# Shaping an antibody interface against KhpA

The target is KhpA, a bacterial RNA-binding protein. Its site combines a helical surface with strands and neighboring loops, offering both charged side chains and nonpolar patches.

Target sequence: MTEARNSDPASLVEYIARSLVRNPDDVQVLPVKSPASLILELRVNKDDIGMIIGKGGRIAKAVRVLLNAISVKKIILDDGREERYQKVLLEIVDEA

The binder is an antibody Fv with a heavy chain (HC) and a light chain (LC), each numbered sequentially as shown. Residues without a chain label belong to the target.

Starting design: VH: EVKLVESEGGLVQPGSSMKFSCTASGFFFDQYWMAWVRQVPGKGLEWVANIEGLSLYIDYLDSLKSRFIISRDNAKNILYLQMSSLKSEDTATYYCARSGSVGRGFYWGQGTTLTVSS VL: DIVMTQSQKFMSTSVGDRVSVTCKASQNINNFLAWYQQKPGQSPKALIYSASNRYSGVPDRFTGSGSGTDFTLTINNVQSEDLAYFCQQTYDFPFTFGGGTKLEIK

The two are predicted to dock like this:
């Protein structure tokens, strides 16, 4: 049995977000599934949204480019099975 | 305020080409998926295509994929729809829309009408 | 393609009534359902996303409910301008729409 690696897309986004924000304990990444896409809903403290997006959107753009480029577009389920996707997408949730 | 303004529509003959543009303002254009949706008179709404903010993903209605091209110019905040080999069944009001990737609804422009008729 | 069915094309009602507009998906779409209002001569306006979440500025007399295949838009205190409502699935391409439900105000 292969142990889960800290390389899945949700863990990657969480690691990056926690490294950029003032309130890392408020970072949440919720995977949302559709037939072809894994959507990573990122919630952060409202005061940190600017840090995640970056000036001119450059940080969010970079994360989206990385997610498009990764070779491992999957999530590991609780029973150890893998689900694979053609797309991994970032949605930054900025609603109060 | 979010504002989406489609270019002027027209009357064209079957077999012609047409390009619509949509000028966006009031939001960070390259952060959002954009879409085209059409409304055929007497029928319903039909999603045509969408494009990711940096053009990393593009999706089409399969029946239109060979004739329609969606694109965007993020420097000018303009969304495009290039239509070729037009048919009478392409007659519709075309809406520019701001969307999400999946699970979000659309913010709609005012629409522009294409008529394809001999 | 995922077929979205709004079984009632027309519904008779009066100002002040409570009405429910239904939408059925041909397969499970989780909560990936949006509701739109369209007035004559206007483009659609978004009311609800993710089955139950109102967009900013949408009155709380509009409520969305349901998941899976069966969805409902409930309109409390119907107004004279409440004319037509469409659902849309946003689960899988193509993002298909219901045929619409028109309210006939008495």
């Amino acid at each position: 049995m292969t142990e889960a690696r800290n390389s899945d897309p949700a863990s990657l986004v969480e690691y990056i977000a926690r490294s950029l924000v003032r309130n890392p304990d408020d970072v949440q990444v919720l995977p949302v599934k559709s037939p072809a896409s894994l959507i990573l809903e990122l919630r952060v403290n409202k005061d940190d949204i600017g840090m995640i997006i970056g000036k001119g959107g450059r940080i969010a753009k970079a994360v989206r480019v990385l997610l498009n480029a990764i070779s491992v577009k999957k999530i590991i389920l609780d029973d150890g099975r893998e689900e694979r996707y053609q797309k991994v997408l970032l949605e930054i949730v900025d609603e109060a | 305020e979010v504002k989406l303004v489609e270019s002027e529509g027209g009357l064209v003959q079957p077999g012609s080409s047409m390009k619509f543009s949509c000028t966006a303002s009031g939001f960070f254009f390259d952060q959002y998926w954009m879409a085209w949706v059409r409304q055929v008179p007497g029928k319903g709404l039909e999603w045509v295509a969408n494009i990711e903010g940096l053009s990393l993903y593009i999706d089409y209605l399969d029946s239109l994929k060979s004739r329609f091209i969606i694109s965007r110019d993020n420097a000018k905040n303009i969304l495009y729809l290039q239509m070729s080999s037009l048919k009478s069944e392409d007659t519709a009001t075309y809406y520019c829309a701001r969307s999400g990737s999946v699970g979000r609804g659309f913010y709609w422009g005012q629409g522009t009408t294409l008529t394809v008729s001999s | 393609d995922i077929v979205m069915t709004q079984s009632q094309k027309f519904m008779s009602t009066s100002v002040g009534d409570r009405v429910s507009v239904t939408c059925k998906a041909s397969q499970n779409i989780n909560n990936f359902l949006a509701w739109y209002q369209q007035k004559p001569g206007q483009s659609p306006k978004a009311l609800i996303y993710s089955a139950s979440n109102r967009y900013s500025g949408v009155p709380d007399r509009f409520t969305g409910s349901g998941s899976g295949t069966d969805f409902t838009l409930t309109i409390n205190n119907v107004q004279s301008e409440d004319l037509a409502y469409f659902c849309q699935q946003t689960y899988d391409f193509p993002f298909t729409f219901g045929g619409g439900t028109k309210l006939e105000i008495k």

All structures and binding changes here come from computer prediction, not lab measurement. Each round modifies the best design so far, and replacements carry forward only when the variant ranks higher.

## The rim and the helical surface

Round 1 changes Y to F at position 49 of the LC framework, where tyrosine grazes E95. The ranking is essentially unchanged. Phenylalanine makes no steady contact, suggesting that the lost hydroxyl matters little.

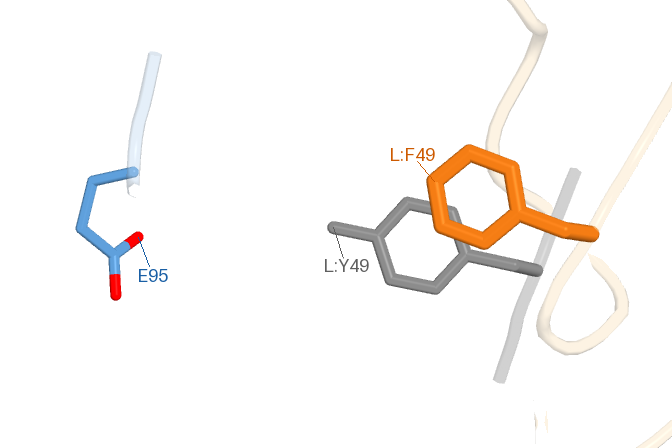
LC Y to F at position 49 near E95, with the old side chain gray, the new one orange and the target blue. Each close-up shows one of several predicted models, with close polar atoms joined by dashes; only those that persist from model to model count as bonds in the text.

Round 2 makes two HC replacements: Q to L at position 31 in CDR-H1 and Y to N at position 57 in CDR-H2. The glutamine hydrogen-bonds to R64; the tyrosine hydrogen-bonds to N68 and lies against N68, K87 and L89. The variant ranks far lower and cannot be placed reliably. Losing the well-connected ring is a plausible cause, but either replacement could contribute.

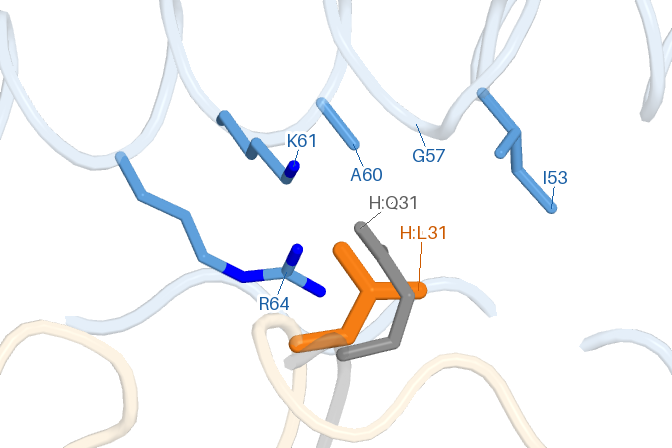
HC Q to L at position 31, overlaid on the earlier pose near A60, K61 and R64.

Round 3 changes L to F at position 56 of the HC, where leucine rests against R64, V65 and N68. It ranks about the same. The ring retains V65 and N68, while HC F28 gains contact with G56 and HC D30 loses its packing against K61. A larger hydrophobic group seems tolerated without being useful.

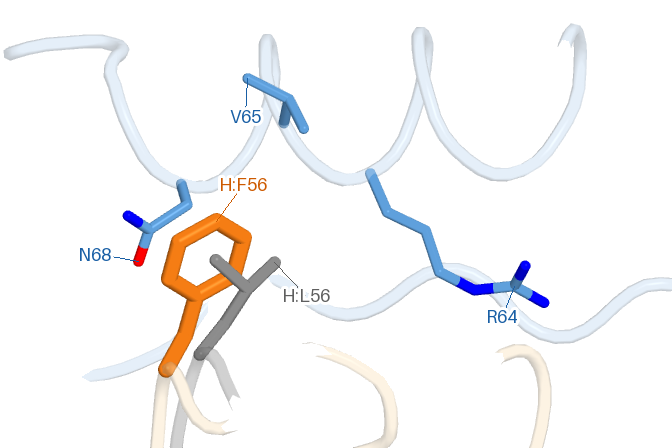
HC L to F at position 56, with R64, V65 and N68.

## CDR-H3 and the strands

Round 4 changes R to G at position 104 of the HC, where arginine only brushes V93 and E95. The calculation shows no real preference. Glycine has no stable contact, and the long side chain appears dispensable in this design.

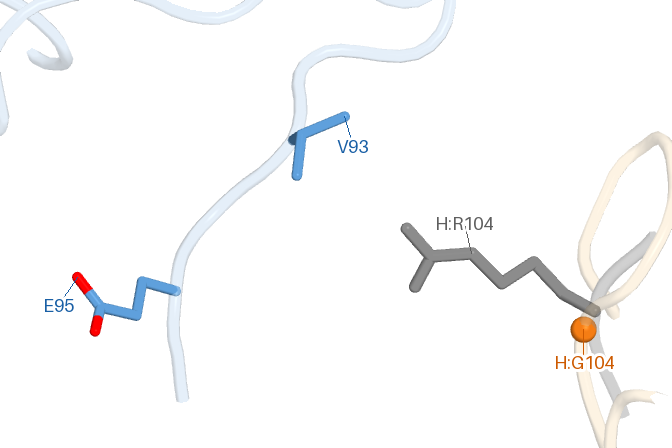
HC R to G at position 104, near V93 and E95.

Round 5 changes S to P at position 101 of the HC. Serine touches L89 and hydrogen-bonds to E91 through both backbone and side chain. The variant ranks higher and becomes the best design so far. Proline keeps the L89 contact but gives up those bonds, so contacts alone do not explain the gain. Its ring may hold the loop in a suitable shape.

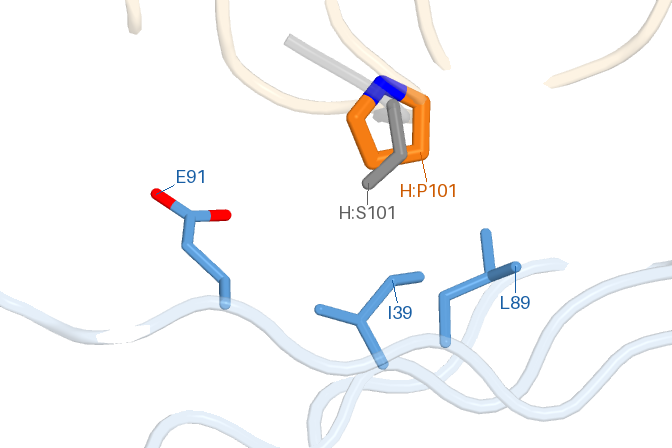
HC S to P at position 101, with I39, L89 and E91.

Round 6 pairs V to P at position 102 of the HC with D to N at position 92 of the LC. The old residues contact I39 and P35, respectively. The result is roughly a tie, so neither is kept. Both contacts persist, but HC P101 loses L89, and HC R104 loses a salt bridge to E91 present in the best design so far.

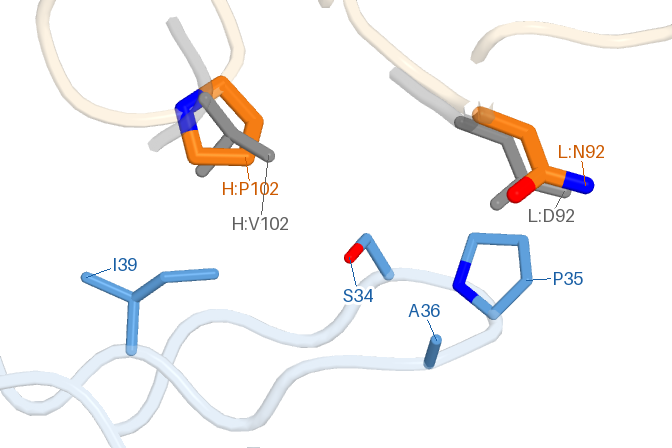
HC V to P at position 102 and LC D to N at position 92, near P35 and I39.

## The helix contacts and the LC aromatics

Round 7 combines L to I at position 56 of the HC with F to W at position 32 of the LC, in CDR-L1. Leucine currently meets V65 and N68, and phenylalanine meets V32 and S34. The pair is disfavored by the calculation, and its pose is uncertain. Altered branching or the bulkier ring may fit poorly.

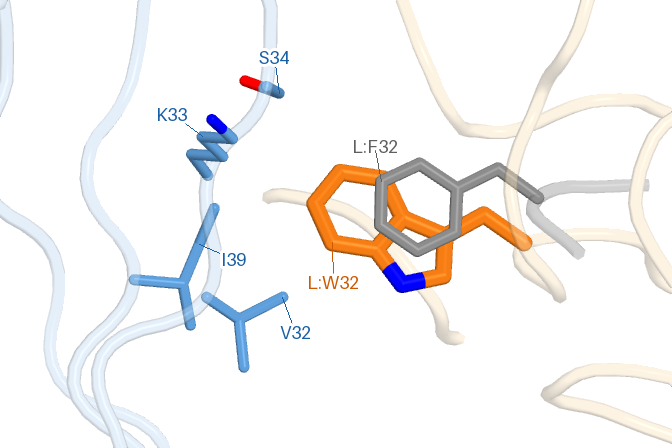
LC F to W at position 32, beside V32, K33 and S34.

Round 8 introduces Y to R at position 57 of the HC and Y to R at position 91 of the LC, in CDR-L3. The first tyrosine engages N68, K87 and L89, the second S34 and P35. The variant is far inferior by the score, with no dependable pose. Flexible, charged arginines may substitute poorly for rings, particularly near the positive K87.

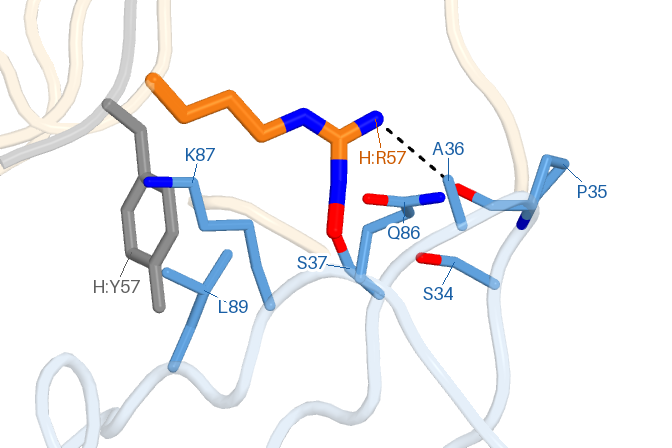
HC Y to R at position 57, with S37, Q86, K87 and L89.

Round 9 changes D to N at position 30 of the HC, where aspartate lies against K61 and forms a salt bridge with it. The design ranks lower. Asparagine instead hydrogen-bonds to the G56 backbone. Elsewhere, HC F28 reaches I53, HC W33 loses K87, and HC R104 approaches the like-charged R43. Because asparagine is similar in size, the missing negative charge is the likely cause.

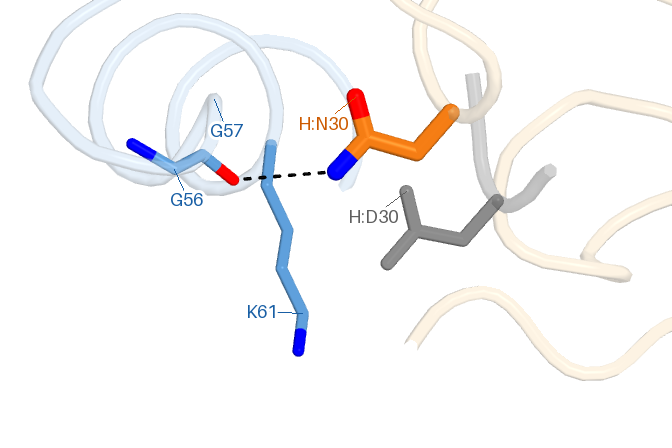
HC D to N at position 30, with G56, G57 and K61.

Round 10 changes Y to Q at position 91 of the LC, replacing the ring against S34 and P35. This is inferior by the score, and no reliable pose emerges. Aromatic faces often sit well against proline, an arrangement glutamine probably cannot reproduce.

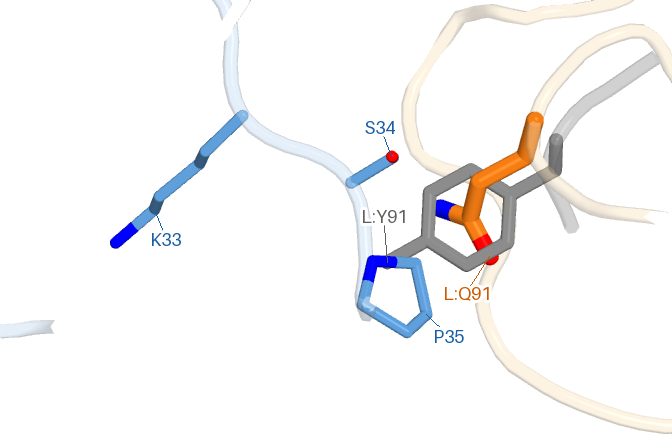
LC Y to Q at position 91, beside K33, S34 and P35.

Round 11 makes two HC replacements, L to K at position 56 and R to G at position 104. Leucine contacts V65 and N68, while arginine bridges to E91. The pair ranks far lower, with its placement unresolved. Lysine may be ill-suited to the nonpolar V65. However, the glycine could also matter, since the arginine it replaces in round 4 has no salt bridge.

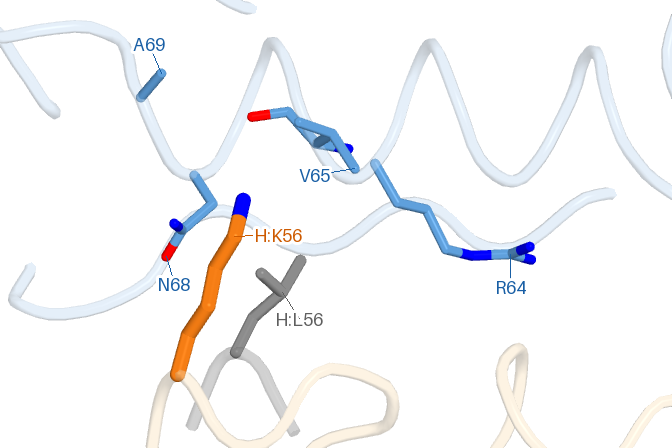
HC L to K at position 56, overlaid on the earlier pose near R64, V65 and N68.

Round 12 combines Q to F at position 31 of the HC with F to D at position 93 of the LC. HC Q31 now only skims G57, A60 and R64, and LC F93 grazes K87. The pair is favored by the calculation, and both carry forward. HC F31 nestles against I53, A60 and R64, with a backbone hydrogen bond to R64, while LC D93 makes no steady contact. The added packing is an appealing explanation, though neither replacement is tested alone.

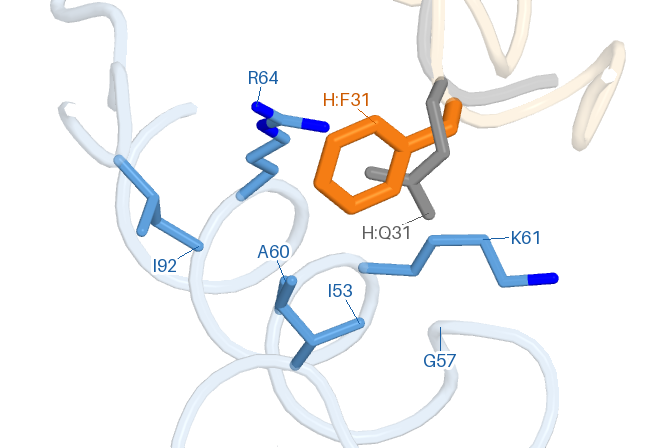
HC Q to F at position 31, with I53, G57, A60 and R64.

Round 13 changes Y to W at position 91 of the LC, where tyrosine still meets S34 and P35. It ranks lower. Tryptophan keeps both contacts and adds K33, but LC F32 loses K33. Together with the glutamine result, this suggests that tyrosine's particular size and shape matter.

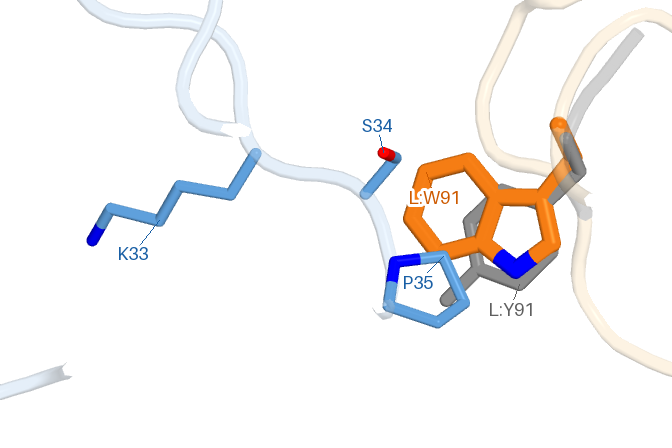
LC Y to W at position 91, beside K33, S34 and P35.

Round 14 pairs D to S at position 30 of the HC with F to L at position 32 of the LC. Aspartate bridges to K61, and phenylalanine spans V32, K33 and S34. The variant is strongly disfavored by the calculation. Serine hydrogen-bonds to K61, leucine reaches only V32, and HC Y57 loses its N68 packing and a hydrogen bond to the V88 backbone. Lost charge and reduced coverage may both contribute.

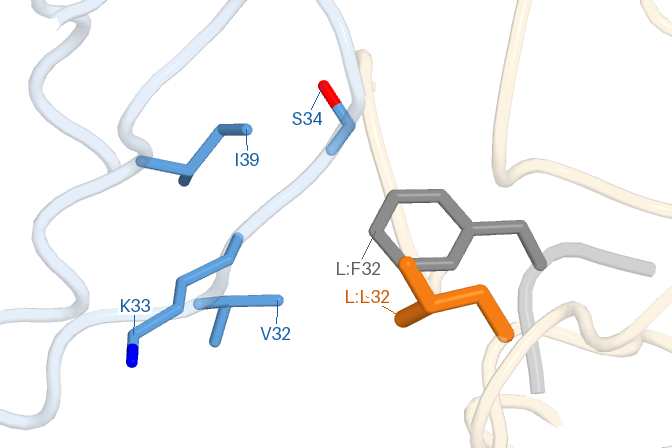
LC F to L at position 32, with V32, K33, S34 and I39.

Round 15 changes F to G at position 32 of the LC, removing the ring beside V32, K33 and S34. The design ranks far lower. Glycine has no lasting contact, LC Y91 loses S34, and HC Y57 loses its bond to V88. The ring therefore seems to help position both antibody chains.

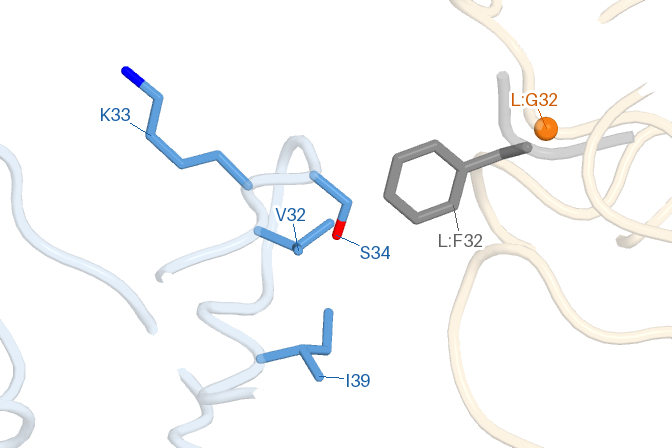
LC F to G at position 32, with V32, K33, S34 and I39.

## The HC loops across helix and strands

Round 16 changes Y to Q at position 57 of the HC. Tyrosine lies across N68, K87 and L89 and hydrogen-bonds to N68 and the V88 backbone. The variant is far inferior by the score and has no trustworthy pose. Glutamine can form hydrogen bonds, but probably lacks the reach and flat surface to link helix and strand.

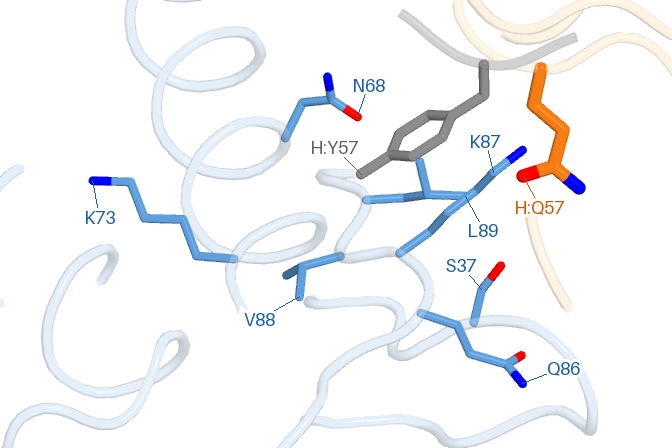
HC Y to Q at position 57, with N68, K87, V88 and L89.

Round 17 changes V to P at position 102 of the HC, where valine now only brushes I39. This is superior by the score and is kept. Proline fits against S34, S37 and I39, although LC F32 loses V32 and K33. Closer packing and a stiffer loop may explain the gain. The tie in round 6 could reflect either its accompanying LC replacement or its different background.

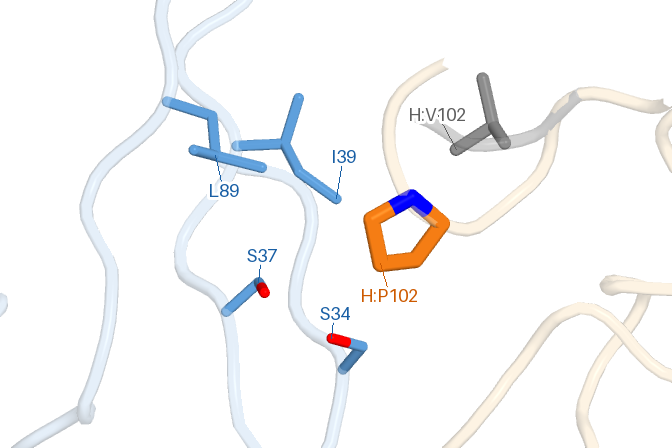
HC V to P at position 102, with S34, S37 and I39.

Round 18 changes F to S at position 31 of the HC. Phenylalanine covers G57, A60 and R64, with a backbone hydrogen bond to R64. The variant ranks lower. Serine merely grazes K61, supporting the idea that this helical surface suits a large nonpolar group.

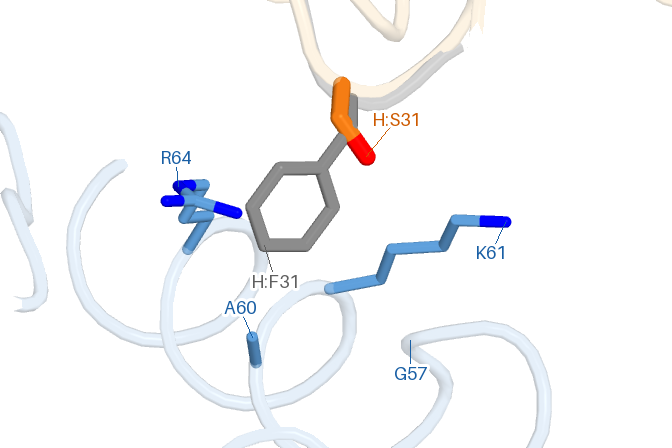
HC F to S at position 31, with G57, A60, K61 and R64.

## The whole interface

The best design overall comes from round 17. It carries HC F31, HC P101, HC P102 and LC D93, ranks far higher than the start, and has a confidently predicted interface.

Final design: VH: EVKLVESEGGLVQPGSSMKFSCTASGFFFDFYWMAWVRQVPGKGLEWVANIEGLSLYIDYLDSLKSRFIISRDNAKNILYLQMSSLKSEDTATYYCARSGPPGRGFYWGQGTTLTVSS VL: DIVMTQSQKFMSTSVGDRVSVTCKASQNINNFLAWYQQKPGQSPKALIYSASNRYSGVPDRFTGSGSGTDFTLTINNVQSEDLAYFCQQTYDDPFTFGGGTKLEIK

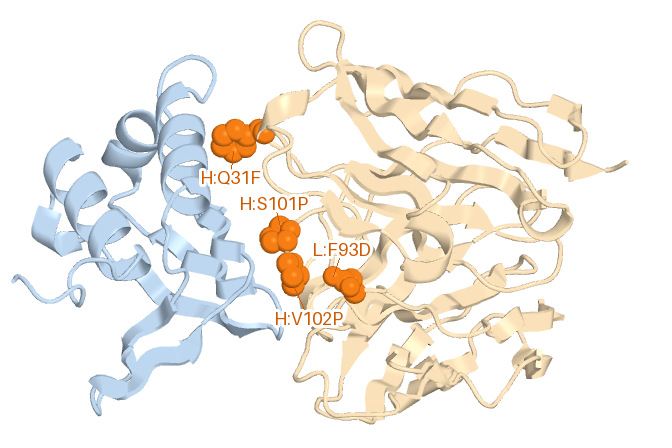
The final complex, with KhpA pale blue, the binder pale orange and side chains differing from the start as orange spheres.

Along the helical surface, the predictions favor a negative charge at HC 30 opposite K61, an aromatic ring at HC 31 against A60 and R64, and leucine or phenylalanine at HC 56 beside V65. They strongly favor HC Y57, which links N68 to the strand from K87 to L89. HC W33, HC L54 and the salt bridge from HC D59 to K87 also belong to the modelled interface, but remain untested.

Over the strands and adjoining loop, the predictions favor prolines at HC 101 and HC 102 near I39, phenylalanine at LC 32 beside S34, and tyrosine at LC 91 against P35. LC D93 has no established benefit of its own.

For predicted binding, the changes to avoid are neutralizing HC D30 and trading the contacting rings for small or flexible side chains. Enlarging LC Y91 is also disfavored. Tryptophan at LC 32 and isoleucine or lysine at HC 56 deserve caution, although that evidence comes only from paired replacements.